Substitutions in a nanobody designed against dihydrofolate reductase

The binder, a nanobody, covered a surface made up of a short strand, a helix and the flanking loops of dihydrofolate reductase from the Bacteroidota/Chlorobiota group. The structures were computed, as was every judgment of whether binding rose, fell or held; nothing was measured.

Target sequence: MTSLVVAVAENNIIGIQGKLPWRLSDDLKFFKHLTENHVLIMGRKTFESLPKKLPNRVHIIVTRNRKYNLDDDDCFVVSCLDEALDFSKTFFGKQAFVIGGGEIYQQALEKKIVDKIYMTRVKAKPEGDTFFMNTNWDNWQEKSRTSFFKGEKNEFDFDIVELIKK

Starting nanobody: QVQLQESGGGLVQAGGSLRLSCAASAASLSNYYFGWYRQAPGKERAAAAAALGEDQENAADSVKGRFTISRDNAKNTVYLQMNSLKPEDTAVYYCAAYRLKGSSTFYWGQGTQVTVSS

Computed backbone of the complex, before any changes:
């Protein structure tokens, strides 16, 4: 099973200068719980935006830079999304989560290999430079929605929406 | 650079066994993950079994208990033992290797056909 995980603002912003344009502690907690003991698939820029690798997870980093390498037992570098998907399938009993950036999201949706989407709908219109690309949602249905509210832990209201193929 | 060549495919009756071989040229096996993948007509390629370095092999649920991956470092060869074969195991089988350290590279064999008849 391959899932896509994304947090997107009302103006389709997902990032600014390689970082999230918000702090949503409950969204981060959801993400860490969802992906623990599983496989993360991401582009190089997304990996480099992490303050450190997330423990108890396999990291598969997609880059065309053949000189990019990592000396870490839980991090693997591949040259394209197809290689990432093929390699992720060898971790039997684990799910794969596509976690960005924008180009990797686009490729995953275009290849129609995503079985489920966990979408955090952030109720804000922040400034940003990275957008979630437009996609055809007619074939997706909302399975669940959980609402979270602005407060000490969360800068904005947001919903976590689980989308499955119709 | 690693070149992978599969052999041992063919026609077998349901309930039978085959052993696939994957000869690796010009490389030591110790720095690689190995996997066997299969692709049935009109389907996407899927992983069947994998071995992580010299660690224990693992297999997909659909073939668990029937398929076993192994290696012979002296012959630079990886094997897939397939027992209790079913018609749904009919596919092209590919050997693949991923280098663990240095320049990370994913290598594929050419594939070998396995056909399981009733």
């Amino acid at each position: 099973m391959t899932s896509l995980v994304v947090a997107v603002a009302e103006n389709n912003i997902i990032g600014i200068q390689g970082k999230l344009p918000w702090r949503l502690s409950d969204d981060l907690k959801f993400f860490k719980h969802l992906t623990e003991n599983h496989v993360l698939i991401m582009g190089r820029k997304t990996f480099e935006s992490l303050p450190k690798k997330l423990p108890n997870r396999v990291h598969i980093i997609v880059t065309r830079n053949r000189k990019y390498n990592l000396d870490d037992d839980d991090c693997f570098v591949v040259s394209c999304l197809d290689e990432a998907l093929d390699f992720s399938k060898t971790f039997f009993g684990k799910q794969a989560f596509v976690i960005g950036g924008g180009e990797i999201y686009q490729q995953a949706l275009e290849k129609k290999i995503v079985d489920k989407i966990y979408m955090t709908r952030v109720k804000a219109k922040p400034e940003g430079d990275t957008f979630f690309m437009n996609t055809n949602w007619d074939n997706w249905q909302e399975k669940s929605r959980t609402s979270f509210f602005k407060g000490e832990k969360n800068e904005f209201d947001f919903d976590i929406v689980e989308l499955i193929k119709k | 650079q690693v070149q992978l060549q599969e052999s041992g495919g063919g026609l077998v009756q349901a309930g039978g066994s085959l052993r696939l071989s994957c000869a690796a040229s010009a490389a030591s096996l110790s720095n690689y993950y190995f996997g066997w993948y299969r692709q049935a007509p009109g389907k996407e390629r899927a992983a069947a079994a994998a071995a992580l370095g010299e660690d224990q092999e693992n297999a997909a649920d659909s073939v668990k208990g029937r398929f076993t991956i192994s290696r012979d470092n002296a012959k630079n060869t990886v094997y897939l033992q397939m027992n209790s074969l079913k018609p749904e195991d009919t596919a092209v089988y590919y050997c693949a290797a991923y280098r663990l350290k240095g320049s990370s590279t994913f290598y594929w064999g050419q594939g070998t056909q396995v056909t399981v008849s009733s």

Numbering is sequential along each chain rather than by an antibody scheme. All target residues named here lie between positions 63 and 92, and all binder residues lie outside that range. Each variant was compared with the parent sequence, the best design at that point.

The first variant combined A59F and S104F. A59, in CDR2, grazed the target's F92, and S104, in CDR3, rested on V77. Predicted affinity decreased sharply relative to the parent sequence. No reliable bound structure emerged, so crowding by one or both rings was only a possible explanation.

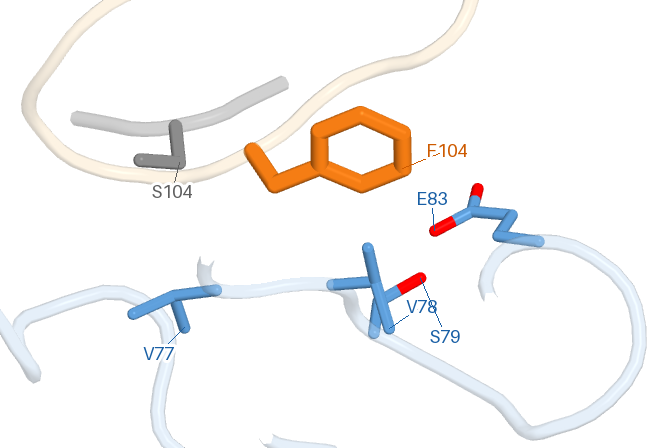
S104F near target V77, V78, S79 and E83, with the old side chain gray, the new one orange and target residues blue. In every panel, a dashed line is a polar contact in that particular model; the text goes by what most predictions agree on, which may be fewer bonds.

A50F and A59I replaced two CDR2 alanines, one against the target's T90 and the other at the edge of F92. The modelled interaction lost much of its strength. The binder could not be placed with confidence, perhaps because the helix end left little room for larger side chains.

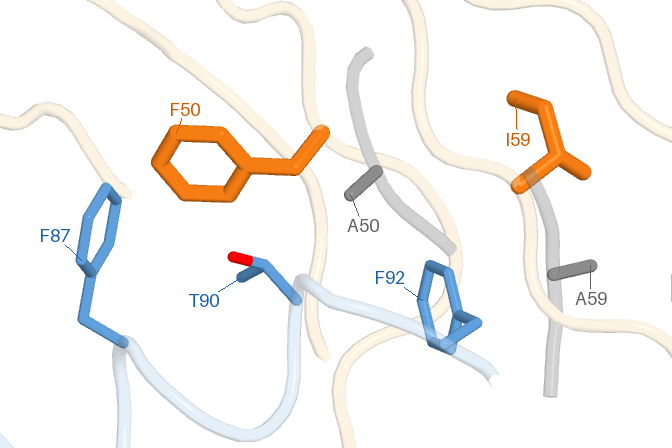
A50F and A59I with target F87, T90 and F92.

Y98F and F106W altered CDR3, where Y98 lay on the target's F76 and F87 and hydrogen-bonded to the V77 backbone, and F106 contacted E83 and F87. With both in place, predicted binding fell steeply. The bound arrangement was uncertain, and loss of the hydroxyl could not be separated from the added bulk of tryptophan.

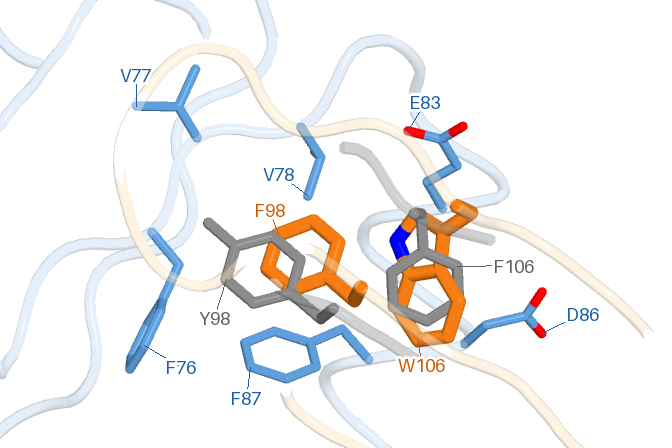
Y98F and F106W with target F76, V77, V78, E83, D86 and F87.

L52R changed a CDR2 residue with no stable target contact, and S104G removed the side chain resting on V77. This binder was expected to bind more tightly and became the parent sequence. R52 hydrogen-bonded to the target's T90 backbone and lay against F91, while G104 only brushed V77 and V78. Arginine's reach to the helix end may have helped, as may glycine's flexibility.

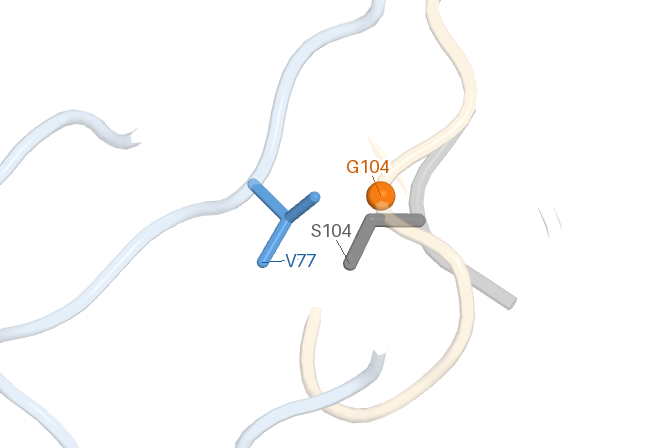
S104G beside target V77.

Y98M replaced the tyrosine on the target's F76, V77 and F87, and L100I changed a residue without steady contacts. The model estimated that the pair left binding about the same, and the parent sequence was retained. M98 kept only the F87 contact, and I100 gained none. The tyrosine's ring and hydrogen bond therefore appeared dispensable.

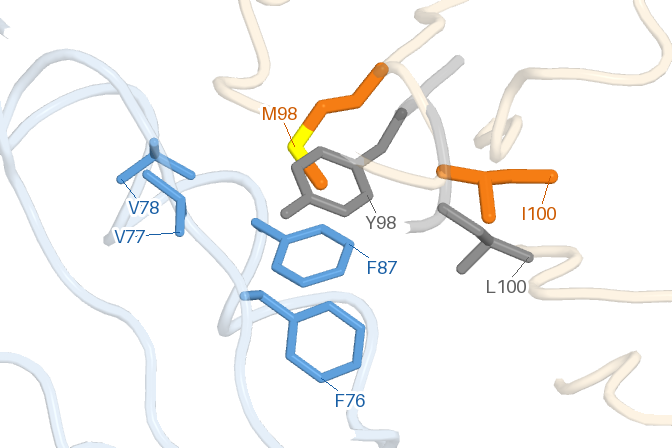
Y98M and L100I with target F76, V77, V78 and F87.

Y33K and Y98W changed two tyrosines that shared the target's F87; Y33, in CDR1, also hydrogen-bonded to T90. Computed affinity decreased greatly, and no dependable complex was obtained. A charge beside the hydrophobic patch or an oversized ring on it could have been responsible.

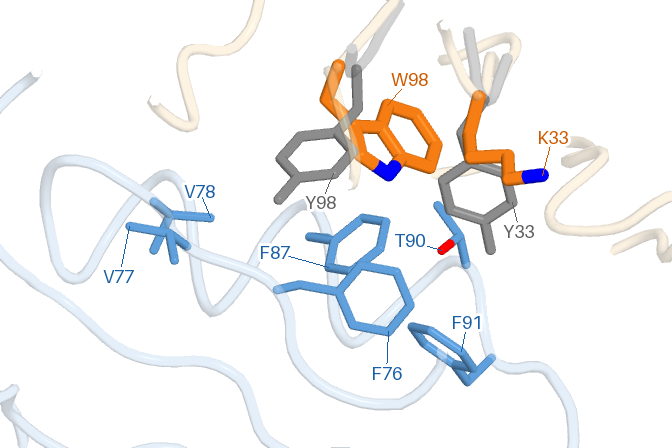
Y33K and Y98W with target F76, V77, V78, F87, T90 and F91.

S103N was paired with F106W. S103 skimmed the target's R66, Y68 and V77, and F106 sat on E83 and F87. The predicted interaction was far weaker than that of the parent sequence. N103 contacted R66 and hydrogen-bonded to its backbone, and W106 kept both neighbors, so the contacts did not explain the loss. Tryptophan came under suspicion because both variants containing it at 106 had fared badly.

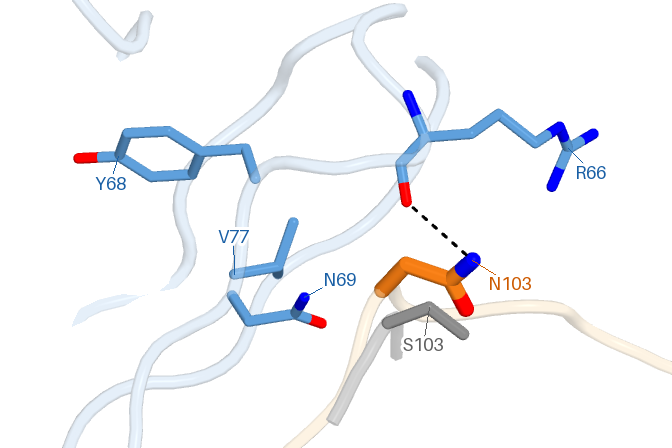
S103N with target R66, Y68, N69 and V77.

R52L and Y98H replaced the arginine on the target's T90 and F91 and the tyrosine on F76, V77 and F87. Modelled binding fell by a wide margin. L52 still touched F91 but lost the T90 bond, while H98 kept the V77 bond but left both phenylalanines. A new backbone hydrogen bond from S103 to N69 apparently could not offset these losses.

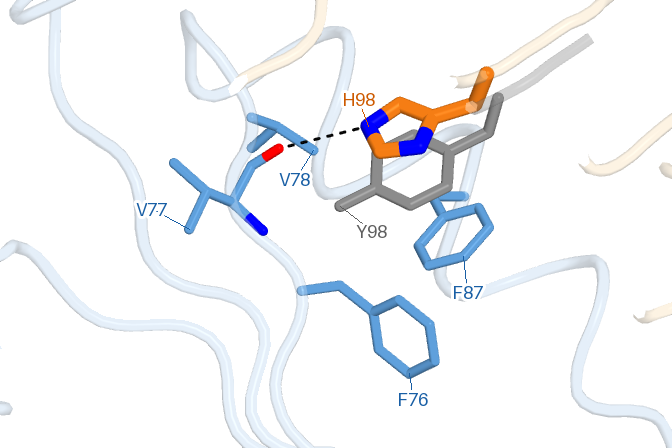
Y98H with target F76, V77, V78 and F87.

N58K and A59P changed adjacent CDR2 residues, the first resting on the target's F92 and the second just reaching it. The variant was expected to bind less tightly. Both contacts persisted, and Y33 gained a hydrogen bond to the T90 backbone. The cause was not evident, although proline may have strained the binder's backbone.

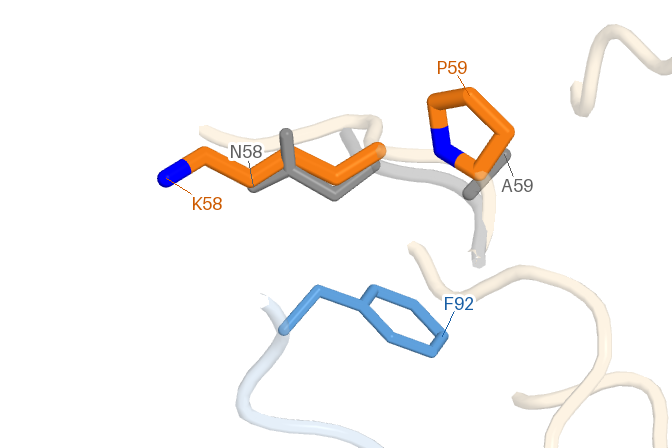
N58K and A59P beside target F92.

A59H altered the same marginal contact with F92, and K101R replaced a CDR3 lysine that formed a salt bridge with the target's D71. The model estimated that these substitutions diminished binding. H59 remained peripheral and R101 kept the salt bridge, leaving no obvious explanation.

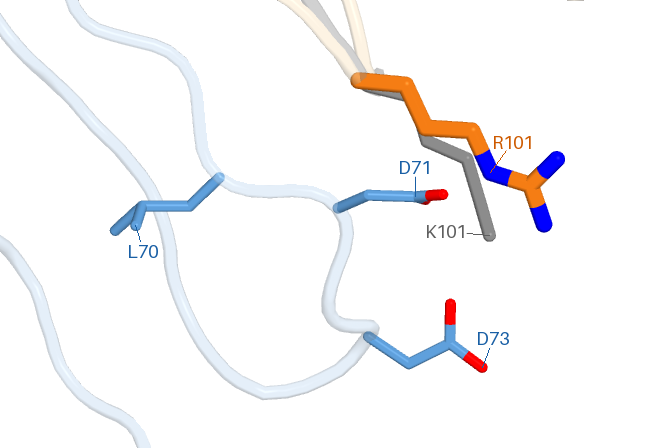
K101R with target L70, D71 and D73.

A50R and Y98M replaced the alanine against the target's T90 and the tyrosine on F76, V77 and F87. Predicted affinity dropped far below that of the parent sequence. M98 touched both phenylalanines, and R50 hydrogen-bonded to the T90 backbone, but R52 lost its hold on T90 and F91. Since Y98M had been tolerated earlier, the likelier cause was R50 displacing the neighboring arginine.

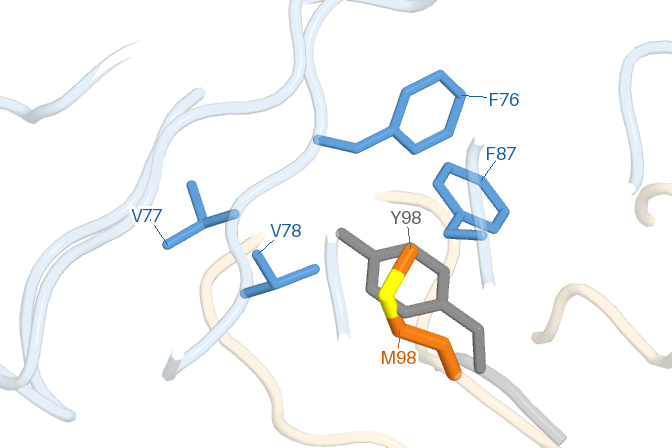
Y98M with target F76, V77, V78 and F87.

N58I and S103M introduced hydrophobic side chains where asparagine had met the target's F92 and serine had skimmed R66, Y68 and V77. The computed interaction lost strength. I58 stayed on F92 and M103 lay against R66. Both sites may have been too exposed to reward nonpolar groups.

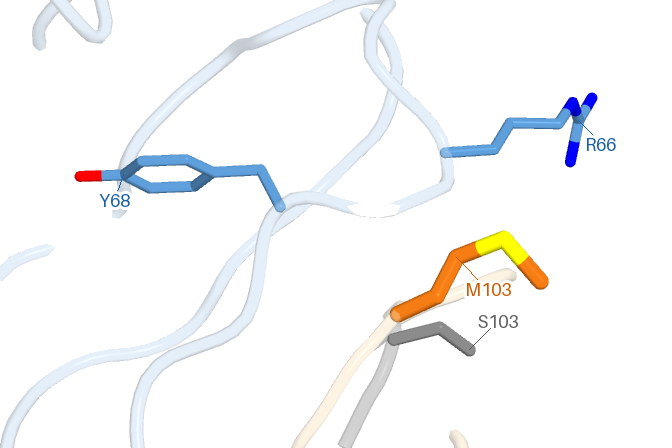
S103M with target R66 and Y68.

G102N and F106V changed a glycine whose backbone hydrogen-bonded to the target's N69 and the phenylalanine on E83 and F87. With these in place, predicted binding fell markedly. N102 touched N69 without the bond, V106 reached only E83, and Y98 lost its F76 contact and V77 bond. These wider losses suggested that CDR3 had shifted.

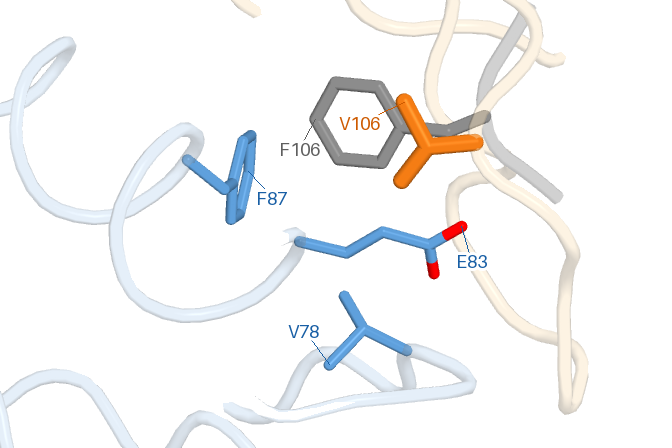
F106V with target V78, E83 and F87.

Y33F removed the hydroxyl bonded to the target's T90 from a ring lying on F87, and N58S shortened the residue on F92. The binder was expected to bind more tightly, and both substitutions were carried forward. F33 lay against F87 and T90, S58 stayed on F92, and L100 now reached F76. Better nonpolar packing was a plausible reason, though neither substitution was tested alone.

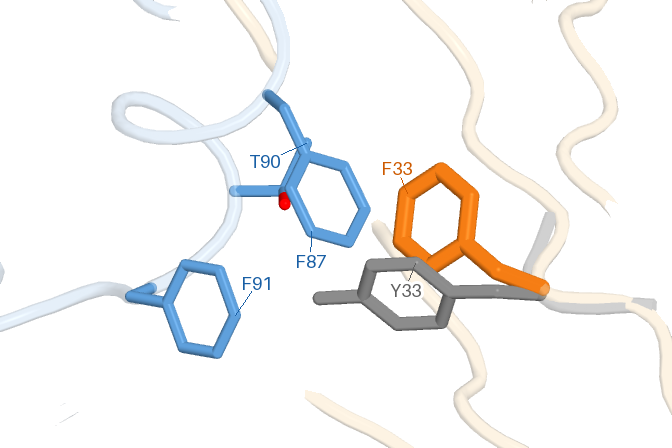
Y33F with target F87, T90 and F91.

Y98L and F106L replaced two CDR3 rings. Y98 touched the target's F76, V77 and F87, with a hydrogen bond to the V77 backbone, and F106 touched E83 and F87. The model estimated a large boost in binding, and this variant became the parent sequence. L98 fitted against F76, V78 and F87, while L106 contacted E83 and bonded to it through its own backbone. S103 gained hydrogen bonds to the R66 and Y68 backbones, and G104 to that of S79. Together, the smaller side chains probably let the loop settle closer to the target.

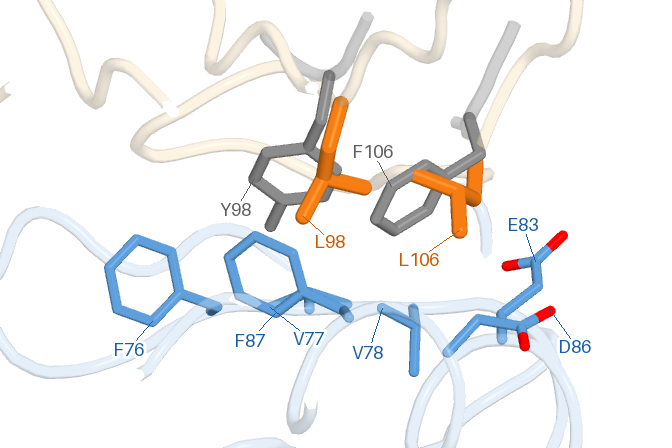
Y98L and F106L with target F76, V77, V78, E83, D86 and F87.

F33H changed the ring on the target's F87 and T90, and G102D changed a glycine lightly touching Y68, N69, L70 and V77. Computed affinity decreased. H33 met F76 and F87, D102 remained marginal, and S103 gained a bond to the N65 backbone. However, K101 lost a salt bridge to D73, and T105 lost hydrogen bonds to S79 and E83. An aspartate near the target's acidic loop may have disturbed CDR3.

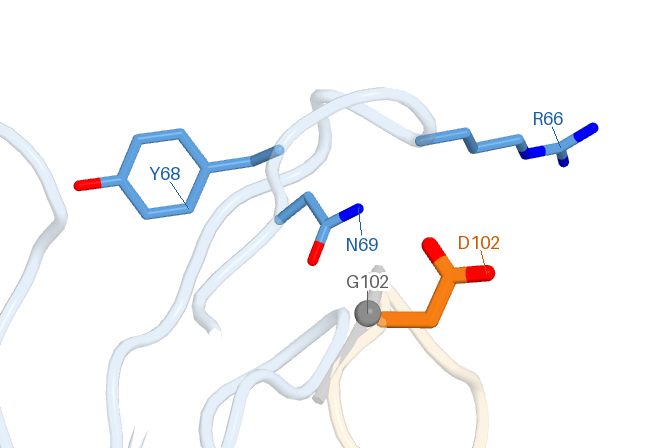
G102D with target R66, Y68 and N69.

F33Y restored the hydroxyl to the ring on F87 and T90, and T105G removed the CDR3 side chain bonded to the target's S79 and E83. The modelled interaction lost strength against the parent sequence. Y33 regained its T90 bond and added F76 and F91 contacts, whereas G105 hardly reached its former partners. The missing threonine bonds were a likely, but not isolated, cause.

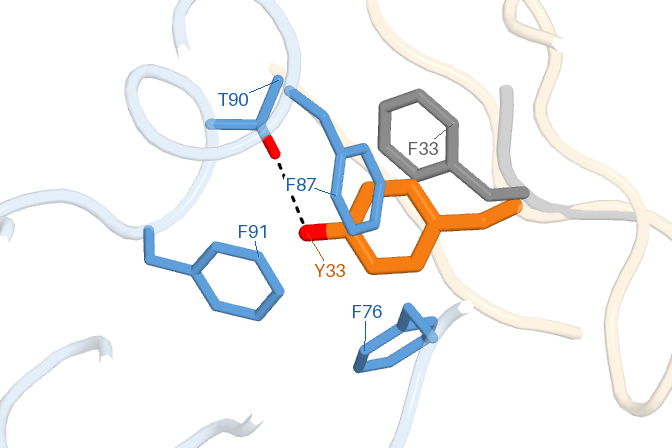
F33Y with target F76, F87, T90 and F91.

G102A and S103H changed the glycine skimming target residues 68 to 70 and V77, and the serine bonded to the R66 and Y68 backbones. Predicted binding stayed roughly level, and the parent sequence was kept. A102 remained marginal, while H103 bonded to T63 and N69 and touched N65, R66, V77 and S79. G104 switched its backbone bond from S79 to V77, and T105 lost its bonds to S79 and E83. Gains and losses appeared to cancel.

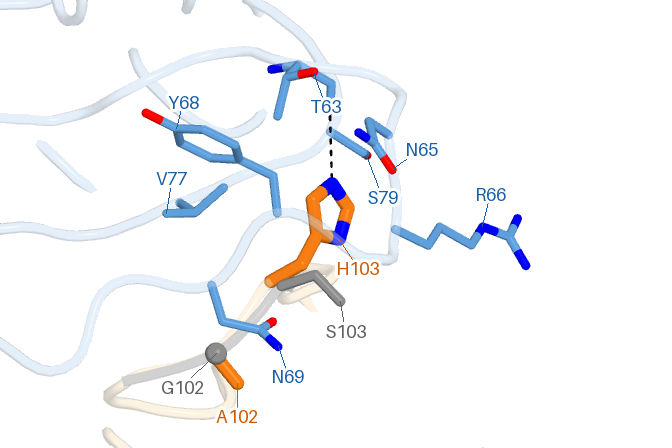
S103H and G102A with target T63, N65, R66, Y68, N69, V77 and S79.

The best design carried Y33F, L52R, N58S, Y98L, S104G and F106L. It was predicted to bind far better than the starting nanobody, with a confidently modelled interface.

Final sequence: QVQLQESGGGLVQAGGSLRLSCAASAASLSNYFFGWYRQAPGKERAAAAAARGEDQESAADSVKGRFTISRDNAKNTVYLQMNSLKPEDTAVYYCAALRLKGSGTLYWGQGTQVTVSS

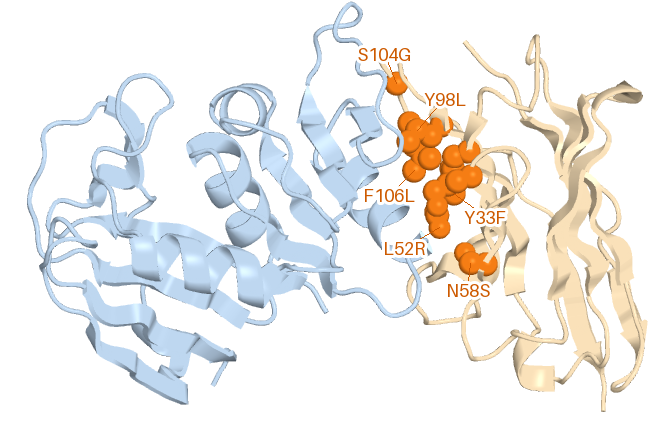
The final complex, with the target pale blue, the binder pale orange and side chains that differ from the start as orange spheres.

Overall, the predictions favored moderately sized nonpolar side chains on the target's F76, V78 and F87 patch, supplied by F33, L98 and L100, with L106 beside E83. At the helix end they favored a small A50 and an R52 able to bond to T90 and lie on F91, with S58 against F92. In CDR3, K101 paired with D71 and D73, while S103, G104 and T105 supplied hydrogen bonds. The untested framework residues Y37, R45 and W108 held the target's D86, and A47 and A60 met F92.

The predictions disfavored variants with larger residues at binder positions 50 or 59, tryptophan at 98 or 106, lysine or histidine at 33, or aspartate or asparagine at 102. Because substitutions were always made in pairs, these single-position preferences remained inferences.